Q: The target is a C-type lysozyme inhibitor domain-containing protein: MKILKSIVLVALSLSAVNASAYGLECTTQSHIMDFLTLDRDGGEETITVNYLSERKERFLVIKHTHEHIVAVKGQVSESNPNKVELLLDASGNGQMALYGQTADVSCTEK

The starting antibody Fv, numbered sequentially along each chain, heavy (HC) and light (LC), is: VH: QVQLVQSGAEVKKPGSSVKVSCKASGGTFRNYLIHWVRQAPGQGLEWMGIIFAILDFTYYNQRFKGRVTITADESTSTAYMELSSLRSEDTAVYYCARTNFFSSPEDVFEVWGQGTLVTVSS VL: DIVMTQTPLSLSVTPGQPASISCRSSQSLLNRLGVTRLHWYLQKPGQSPQLLIYEVSNRASGVPDRFSGSGSGTDFTLKISRVEAEDVGVYYCMQDTQLPPTFGQGTKLEIK

Structure prediction before any mutation:
Amino acid sequence: MKILKSIVLVALSLSAVNASAYGLECTTQSHIMDFLTLDRDGGEETITVNYLSERKERFLVIKHTHEHIVAVKGQVSESNPNKVELLLDASGNGQMALYGQTADVSCTEK
Amino acid sequence: QVQLVQSGAEVKKPGSSVKVSCKASGGTFRNYLIHWVRQAPGQGLEWMGIIFAILDFTYYNQRFKGRVTITADESTSTAYMELSSLRSEDTAVYYCARTNFFSSPEDVFEVWGQGTLVTVSS
Amino acid sequence: DIVMTQTPLSLSVTPGQPASISCRSSQSLLNRLGVTRLHWYLQKPGQSPQLLIYEVSNRASGVPDRFSGSGSGTDFTLKISRVEAEDVGVYYCMQDTQLPPTFGQGTKLEIK
């Protein structure tokens, strides 16, 4: 068995989760943030934070369980301080953490 | 106990620039959004712009047409507002105010600096 | 930009009497979460503005209960049930639903 085949098998098990487009739109109360989106496209899952200007900020998702999503900029690690976290219930409501602060967040599928 | 202390009053000639400082004490400066608001004599409050130092995020009121530049220095916990090409109508008291990134209910410009009078005269 | 219009611009009140200030916005101040982001400030003579009421009707810490706020949509009211001498100054409504945040013109409260 070649190393490339093993990597592809791991990627295929993850890509089964990535086979269809999936999206969330989440809102929270912020002085400069407007909303964030979760998008899965082309094998990559990202969170985009949209500001009350035209500015956007992108984070690479490194963890996505039923209720817990972690995305980072830079080093791929849950201990990376440059991260956004979502902790959501089945209704899409929960908490988010960003910049050392937490807030209530409400998400809907898009 | 968050406090915002601004630099002292200034007298400027038309066409020059002014740079007002706003030093924060208490709390964690990198988490702050610093807003600038001015008030001409006998007039109301006018929001000028905002900075969030972590992102180097700035947003300016278009009324100033690029004459405003807001910066921050995390090492000194100080924000700065520079207004260029000064005119007599820029005579005002300039305030800084602080909010957090997320809008908790009472975190709505609850903390203000003492104000800095800038007088623009020939 | 959201335009905030206050009426009256000046108010002269006998101590102990009520006062009422209106604020109208050019559009709804309801944000994506269904929270109305309308706030009131008092600027006493020679002082920085101070938060009085946040999110329409909530009193800031240390604000007496003779101050109350109400309203919805685009129409909002600040009431003082019994005006006292310490209440003199200029009252501002403000919205932070979107950038830029905007203030009303101010209402100057004086004692007769």

A: Every structure and binding outcome here comes from computation rather than experiment.

Q: I'm deciding whether to order HC T99I, in CDR-H3, where threonine rests against target H31. Does it bind better or worse than the start?

A: Worse; predicted binding drops. Isoleucine still touches target H31, but HC D107 loses its backbone hydrogen bond to that histidine, while LC R37 gains a bond to target Q29. The larger side chain probably crowds the site.

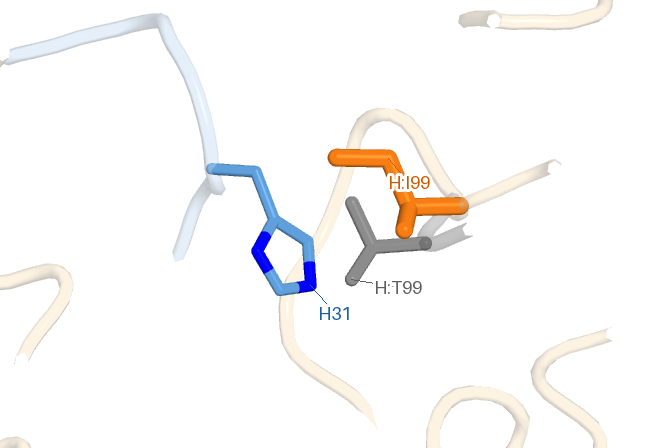
HC T99I beside target H31, with the old side chain gray, the new one orange and target residues blue. The close-ups each come from a single predicted structure, whose polar contacts are dashed; the text counts only contacts that most of the models share.

Q: HC N31, in CDR-H1, hydrogen-bonds through its backbone to target Q101. True or false: HC N31L weakens binding.

A: False; predicted binding is about the same. Leucine adds packing against target Q101 and keeps the bond, which needs no particular side chain. The start remains the parent sequence, the best design so far.

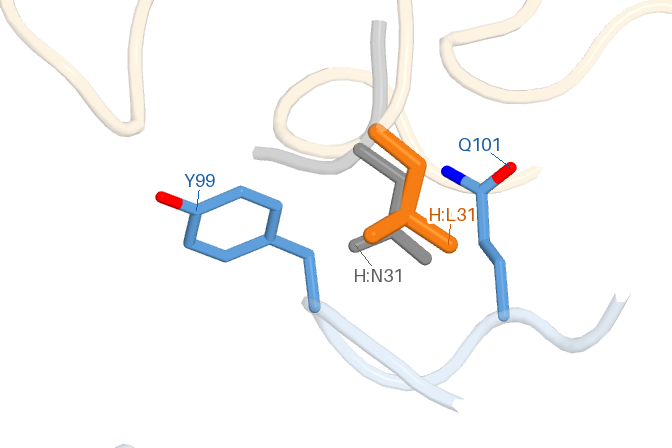
HC N31L with target Y99 and Q101.

Q: Could HC F52Y/N100D/F102T with LC R32H weaken the interaction? HC F52 contacts target I32 and Y99, HC N100 grazes target H31 and Q101, HC F102 lies against a patch including target M96 and L98, and LC R32 forms salt bridges with target E25 and D34.

A: Yes, the predicted loss is large, and no reliable bound structure emerges. Losing a packed ring and the salt bridges could explain it, but no replacement is isolated.

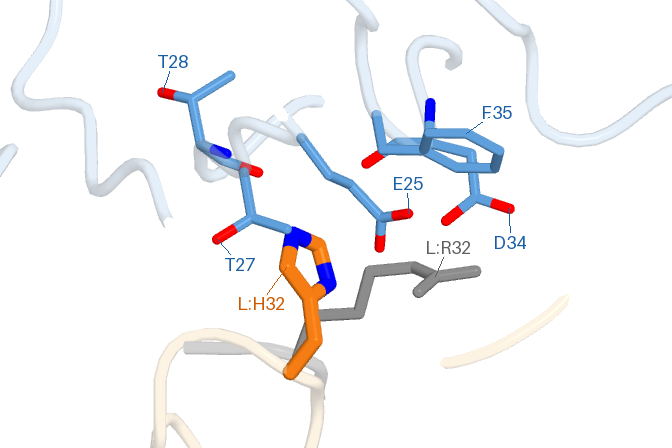
LC R32H overlaid on the earlier pose, near target E25, D34 and F35.

Q: Does HC T99F, replacing the threonine against target H31, leave affinity intact?

A: No, predicted affinity drops sharply, and the binder cannot be placed with confidence. Together with the isoleucine result, this suggests little room beside the histidine.

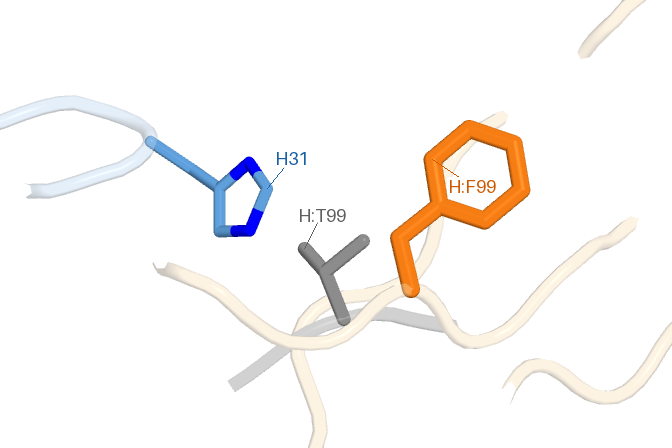
HC T99F overlaid on the earlier pose beside target H31.

Q: Is binding lower or higher after HC F102Y with LC R32W? These replace the ring on target M96 and L98 and the arginine paired with target E25 and D34.

A: Far lower, the prediction says, with no dependable pose. Tryptophan cannot form salt bridges, and tyrosine's hydroxyl may be costly to bury; either could be responsible.

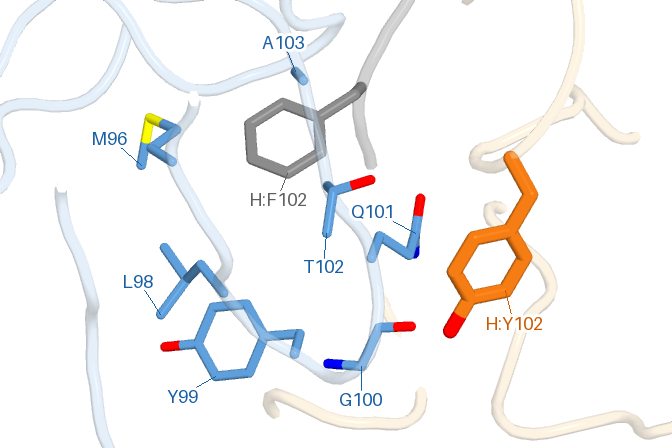
HC F102Y overlaid on the earlier pose, near target M96, L98 and Y99.

Q: Suppose I order HC F102Y with LC L99Y, changing that same ring and a CDR-L3 leucine touching target L52. Better or worse?

A: Much worse in the prediction, again without a trustworthy structure. LC R32 is retained here, so suspicion falls on the shared HC F102Y, although it never appears alone.

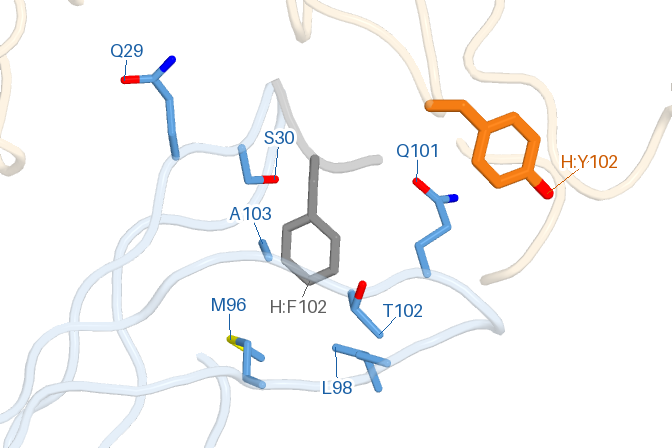
HC F102Y overlaid on the earlier pose, near target Q29, M96 and L98.

Q: HC S103, in CDR-H3, packs along target Q29, S30 and H31, its hydroxyl bonding to the last two. True or false: HC S103A binds less well than the parent sequence.

A: False; it is predicted to bind better and is carried forward. Alanine loses the hydroxyl's bonds but keeps the packing and a backbone-to-backbone bond with target Q29, which also gains a bond from LC R37. Perhaps the hydroxyl's bonds do not repay the cost of shedding its water.

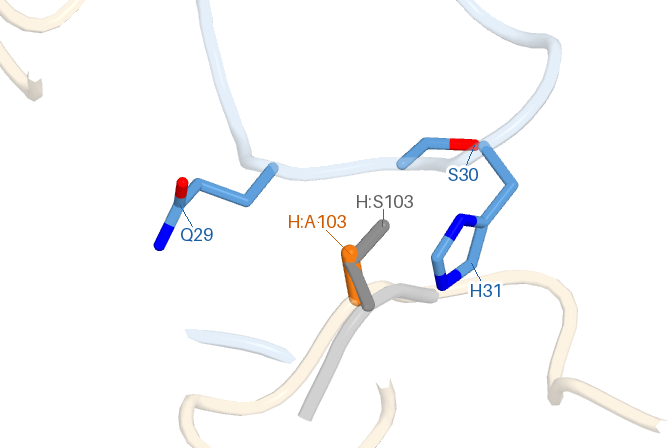
HC S103A with target Q29, S30 and H31.

Q: Could HC L55I with LC L33R weaken binding? The first leucine, in CDR-H2, touches target Y51, E57 and Y99; the second, in CDR-L1, lies along target T27 to Q29.

A: Unlikely; binding is expected to strengthen, and this candidate becomes the parent sequence. Both keep those contacts, while isoleucine adds packing against target R55 and arginine bonds to the backbone of target T27. HC D56 and F102 gain backbone bonds, though LC R37 loses its bond. Either replacement may improve the fit.

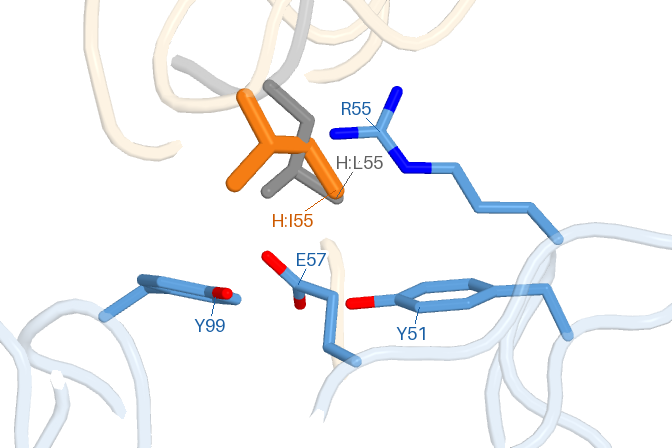
HC L55I with target Y51, R55, E57 and Y99.

Q: Does HC F57M/D107H leave affinity intact? HC F57, in CDR-H2, covers target I32, Y51, S53 and R55, and HC D107 bonds through its backbone to target H31.

A: Yes, predicted affinity holds, and the parent sequence stays. Histidine keeps the backbone bond. Methionine loses target S53, but LC L99 picks up target I32 and S53, possibly compensating.

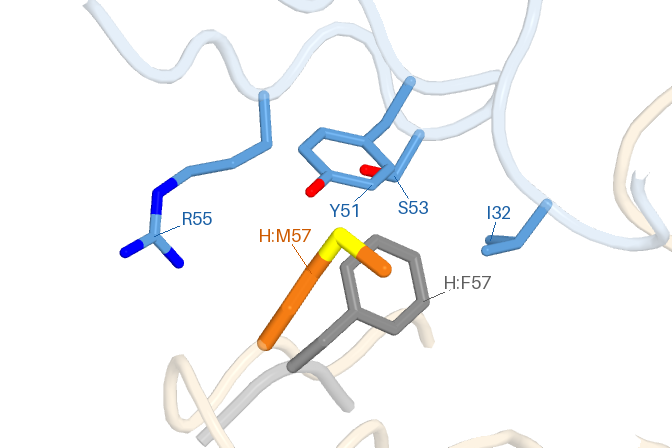
HC F57M with target I32, Y51, S53 and R55.

Q: Is binding lower or higher after HC F57Y alone, against those same four target residues?

A: Neither; computed binding is essentially unchanged, so it is not adopted here. Tyrosine keeps the packing and adds a hydrogen bond to target S53, which may merely replace one with water.

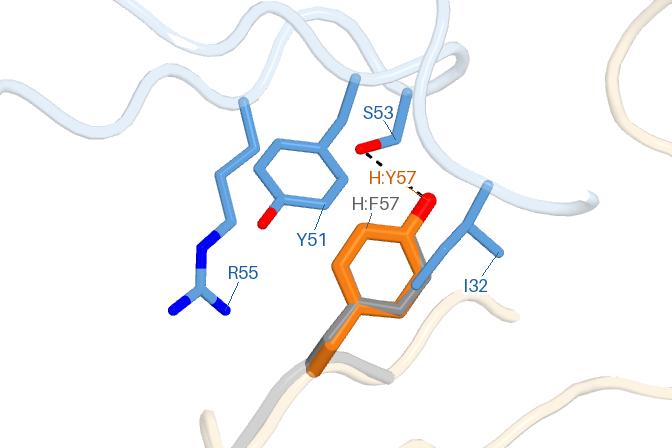
HC F57Y with target I32, Y51, S53 and R55.

Q: I'm considering HC I55Y/D56N. Both old residues make backbone bonds to target R55, and the isoleucine nestles among target Y51, R55, E57 and Y99. Better or worse?

A: Worse; modelled binding drops. Tyrosine bonds to target N82 but retains only target Y99 of the old contacts, and asparagine makes no lasting contact. HC F52 and I54 also lose packing, suggesting a displaced loop.

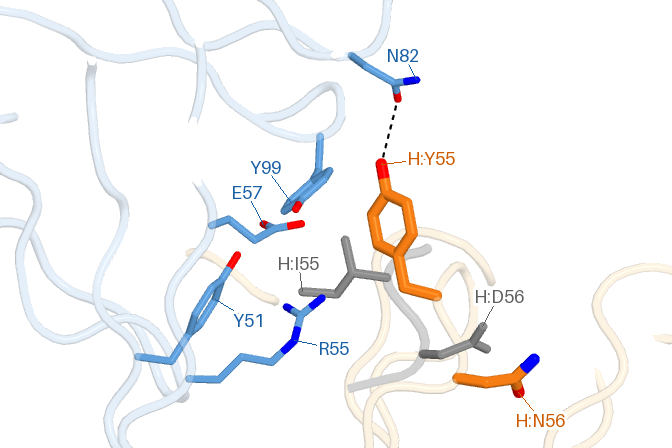
HC I55Y/D56N with target Y51, R55, N82 and Y99.

Q: True or false: HC N31T/F102V weakens binding. Both old residues contact target Q101, and the ring also spans target T28, M96, L98, T102 and A103.

A: True, it is predicted to bind less well. Threonine touches target Q101 without the backbone bond, and valine reaches only target T102 and A103. Since HC position 31 tolerates leucine, the missing ring is the likelier cause.

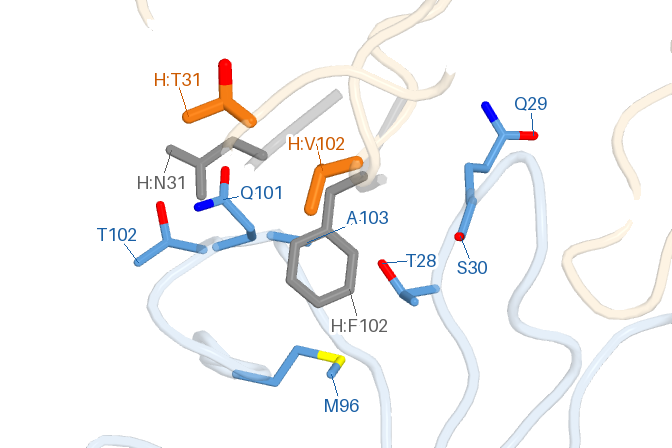
HC N31T/F102V with target T28, M96, Q101, T102 and A103.

Q: Could HC T99Q/D107Y, replacing two residues that contact target H31, weaken the interaction?

A: Yes, severely, by prediction, and no convincing pose remains. Glutamine fits the pattern of larger residues crowding HC position 99, though the tyrosine may contribute.

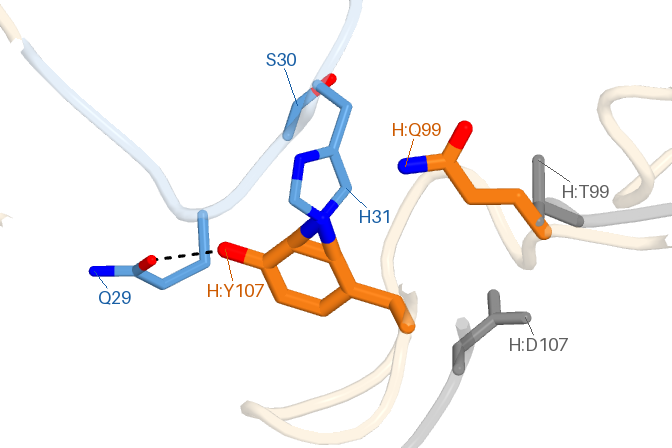
HC T99Q/D107Y overlaid on the earlier pose, with target Q29, S30 and H31.

Q: Does HC I54L/F57Y/N100T with LC P101F leave affinity intact? HC I54 touches target Y99, HC F57 covers the patch around target S53, and HC N100 skims target H31 and Q101. LC P101, in CDR-L3, has no stable contact.

A: Predicted affinity actually increases, and all four replacements enter the parent sequence. Leucine and threonine keep the old contacts, tyrosine bonds to target S53, and phenylalanine reaches target L52. Because HC F57Y alone is neutral, the new hydrophobic contact is a plausible contributor, though it is not isolated.

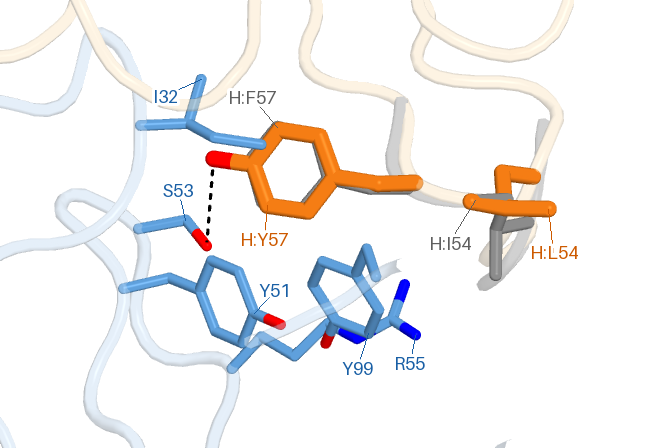
HC I54L/F57Y with target I32, Y51, S53, R55 and Y99.

Q: Is binding lower or higher after HC T100H/F101R? HC T100 only brushes the target, while HC F101 sits among target I32, M33, Y51, L98 and Y99, with backbone bonds to target S30 and H31.

A: Lower, as modelled. Neither new residue holds a contact, although HC H35 now reaches target H31. A charged arginine probably suits the ring's hydrophobic site poorly.

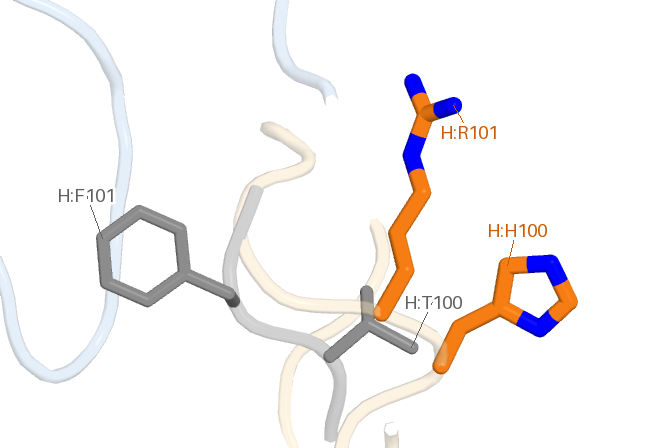
HC T100H/F101R, with the old binder overlaid on the new pose.

Q: Would HC T99S/F109L bind better or worse if I ordered it? The threonine touches target H31, while the CDR-H3 phenylalanine has no regular target partner.

A: Neither; predicted binding is similar, so the parent sequence stands. Serine hydrogen-bonds to target H31 and leucine grazes it, but HC A103 loses its backbone bond with target Q29. These changes may cancel.

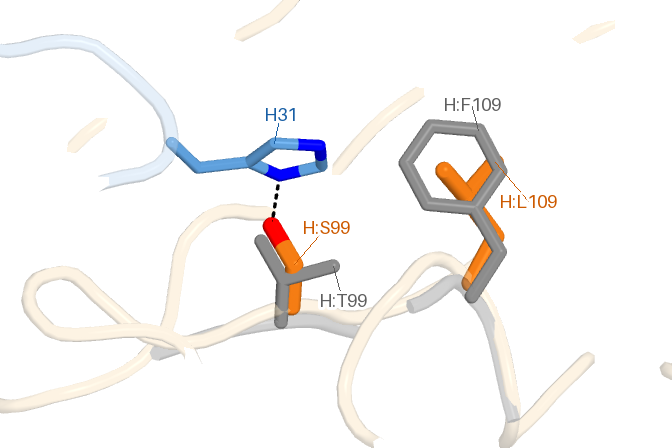
HC T99S/F109L with target H31.

Q: True or false: HC T99S/V108G binds less well. The threonine rests on target H31, which the valine scarcely reaches.

A: False; predicted binding improves, and both replacements are kept. Serine still packs against target H31, the backbones of HC G108 and T100 now bond to it, and HC D107 switches from a backbone to a side-chain bond. Smaller residues may let CDR-H3 close around the histidine, though neither is tested alone.

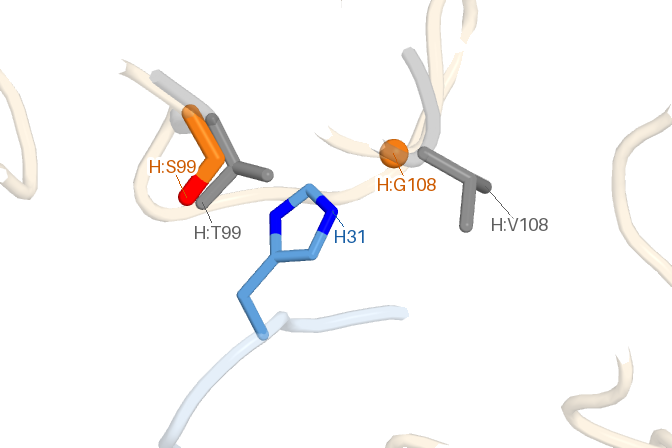
HC T99S/V108G with target H31.

Q: Which candidate is best overall?

A: That last one, predicted to bind far better than the start, with a confidently modelled interface. It carries HC I54L/L55I/F57Y/T99S/N100T/S103A/V108G and LC L33R/P101F: VH: QVQLVQSGAEVKKPGSSVKVSCKASGGTFRNYLIHWVRQAPGQGLEWMGIIFALIDYTYYNQRFKGRVTITADESTSTAYMELSSLRSEDTAVYYCARSTFFASPEDGFEVWGQGTLVTVSS VL: DIVMTQTPLSLSVTPGQPASISCRSSQSLLNRRGVTRLHWYLQKPGQSPQLLIYEVSNRASGVPDRFSGSGSGTDFTLKISRVEAEDVGVYYCMQDTQLPFTFGQGTKLEIK

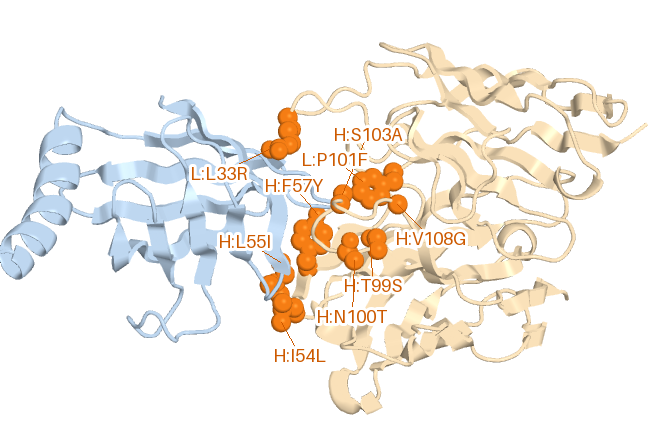
The final complex, with the target pale blue, the binder pale orange and side chains that differ from the start as orange spheres.

Q: What does this target want from a binder?

A: The predictions favor phenylalanines at HC 101 and 102, covering the hydrophobic surface around target I32, M96 and L98. They favor small residues at HC 99, 103 and 108, apparently letting the backbone approach target Q29 to H31.

In CDR-H2, they favor branched aliphatic residues at HC 54 and 55 against target Y99, while HC 57 accepts either phenylalanine or tyrosine. The best candidate also places LC R32 by the acidic target E25 and D34, LC R33 by the backbone of target T27, and hydrophobic LC L99 and F101 on target L52.

They argue against enlarging HC 99 and, on the evidence of combined replacements, against changing either central phenylalanine, removing LC R32 or putting tyrosine at HC 55. An extra hydrogen bond alone does not guarantee better predicted binding.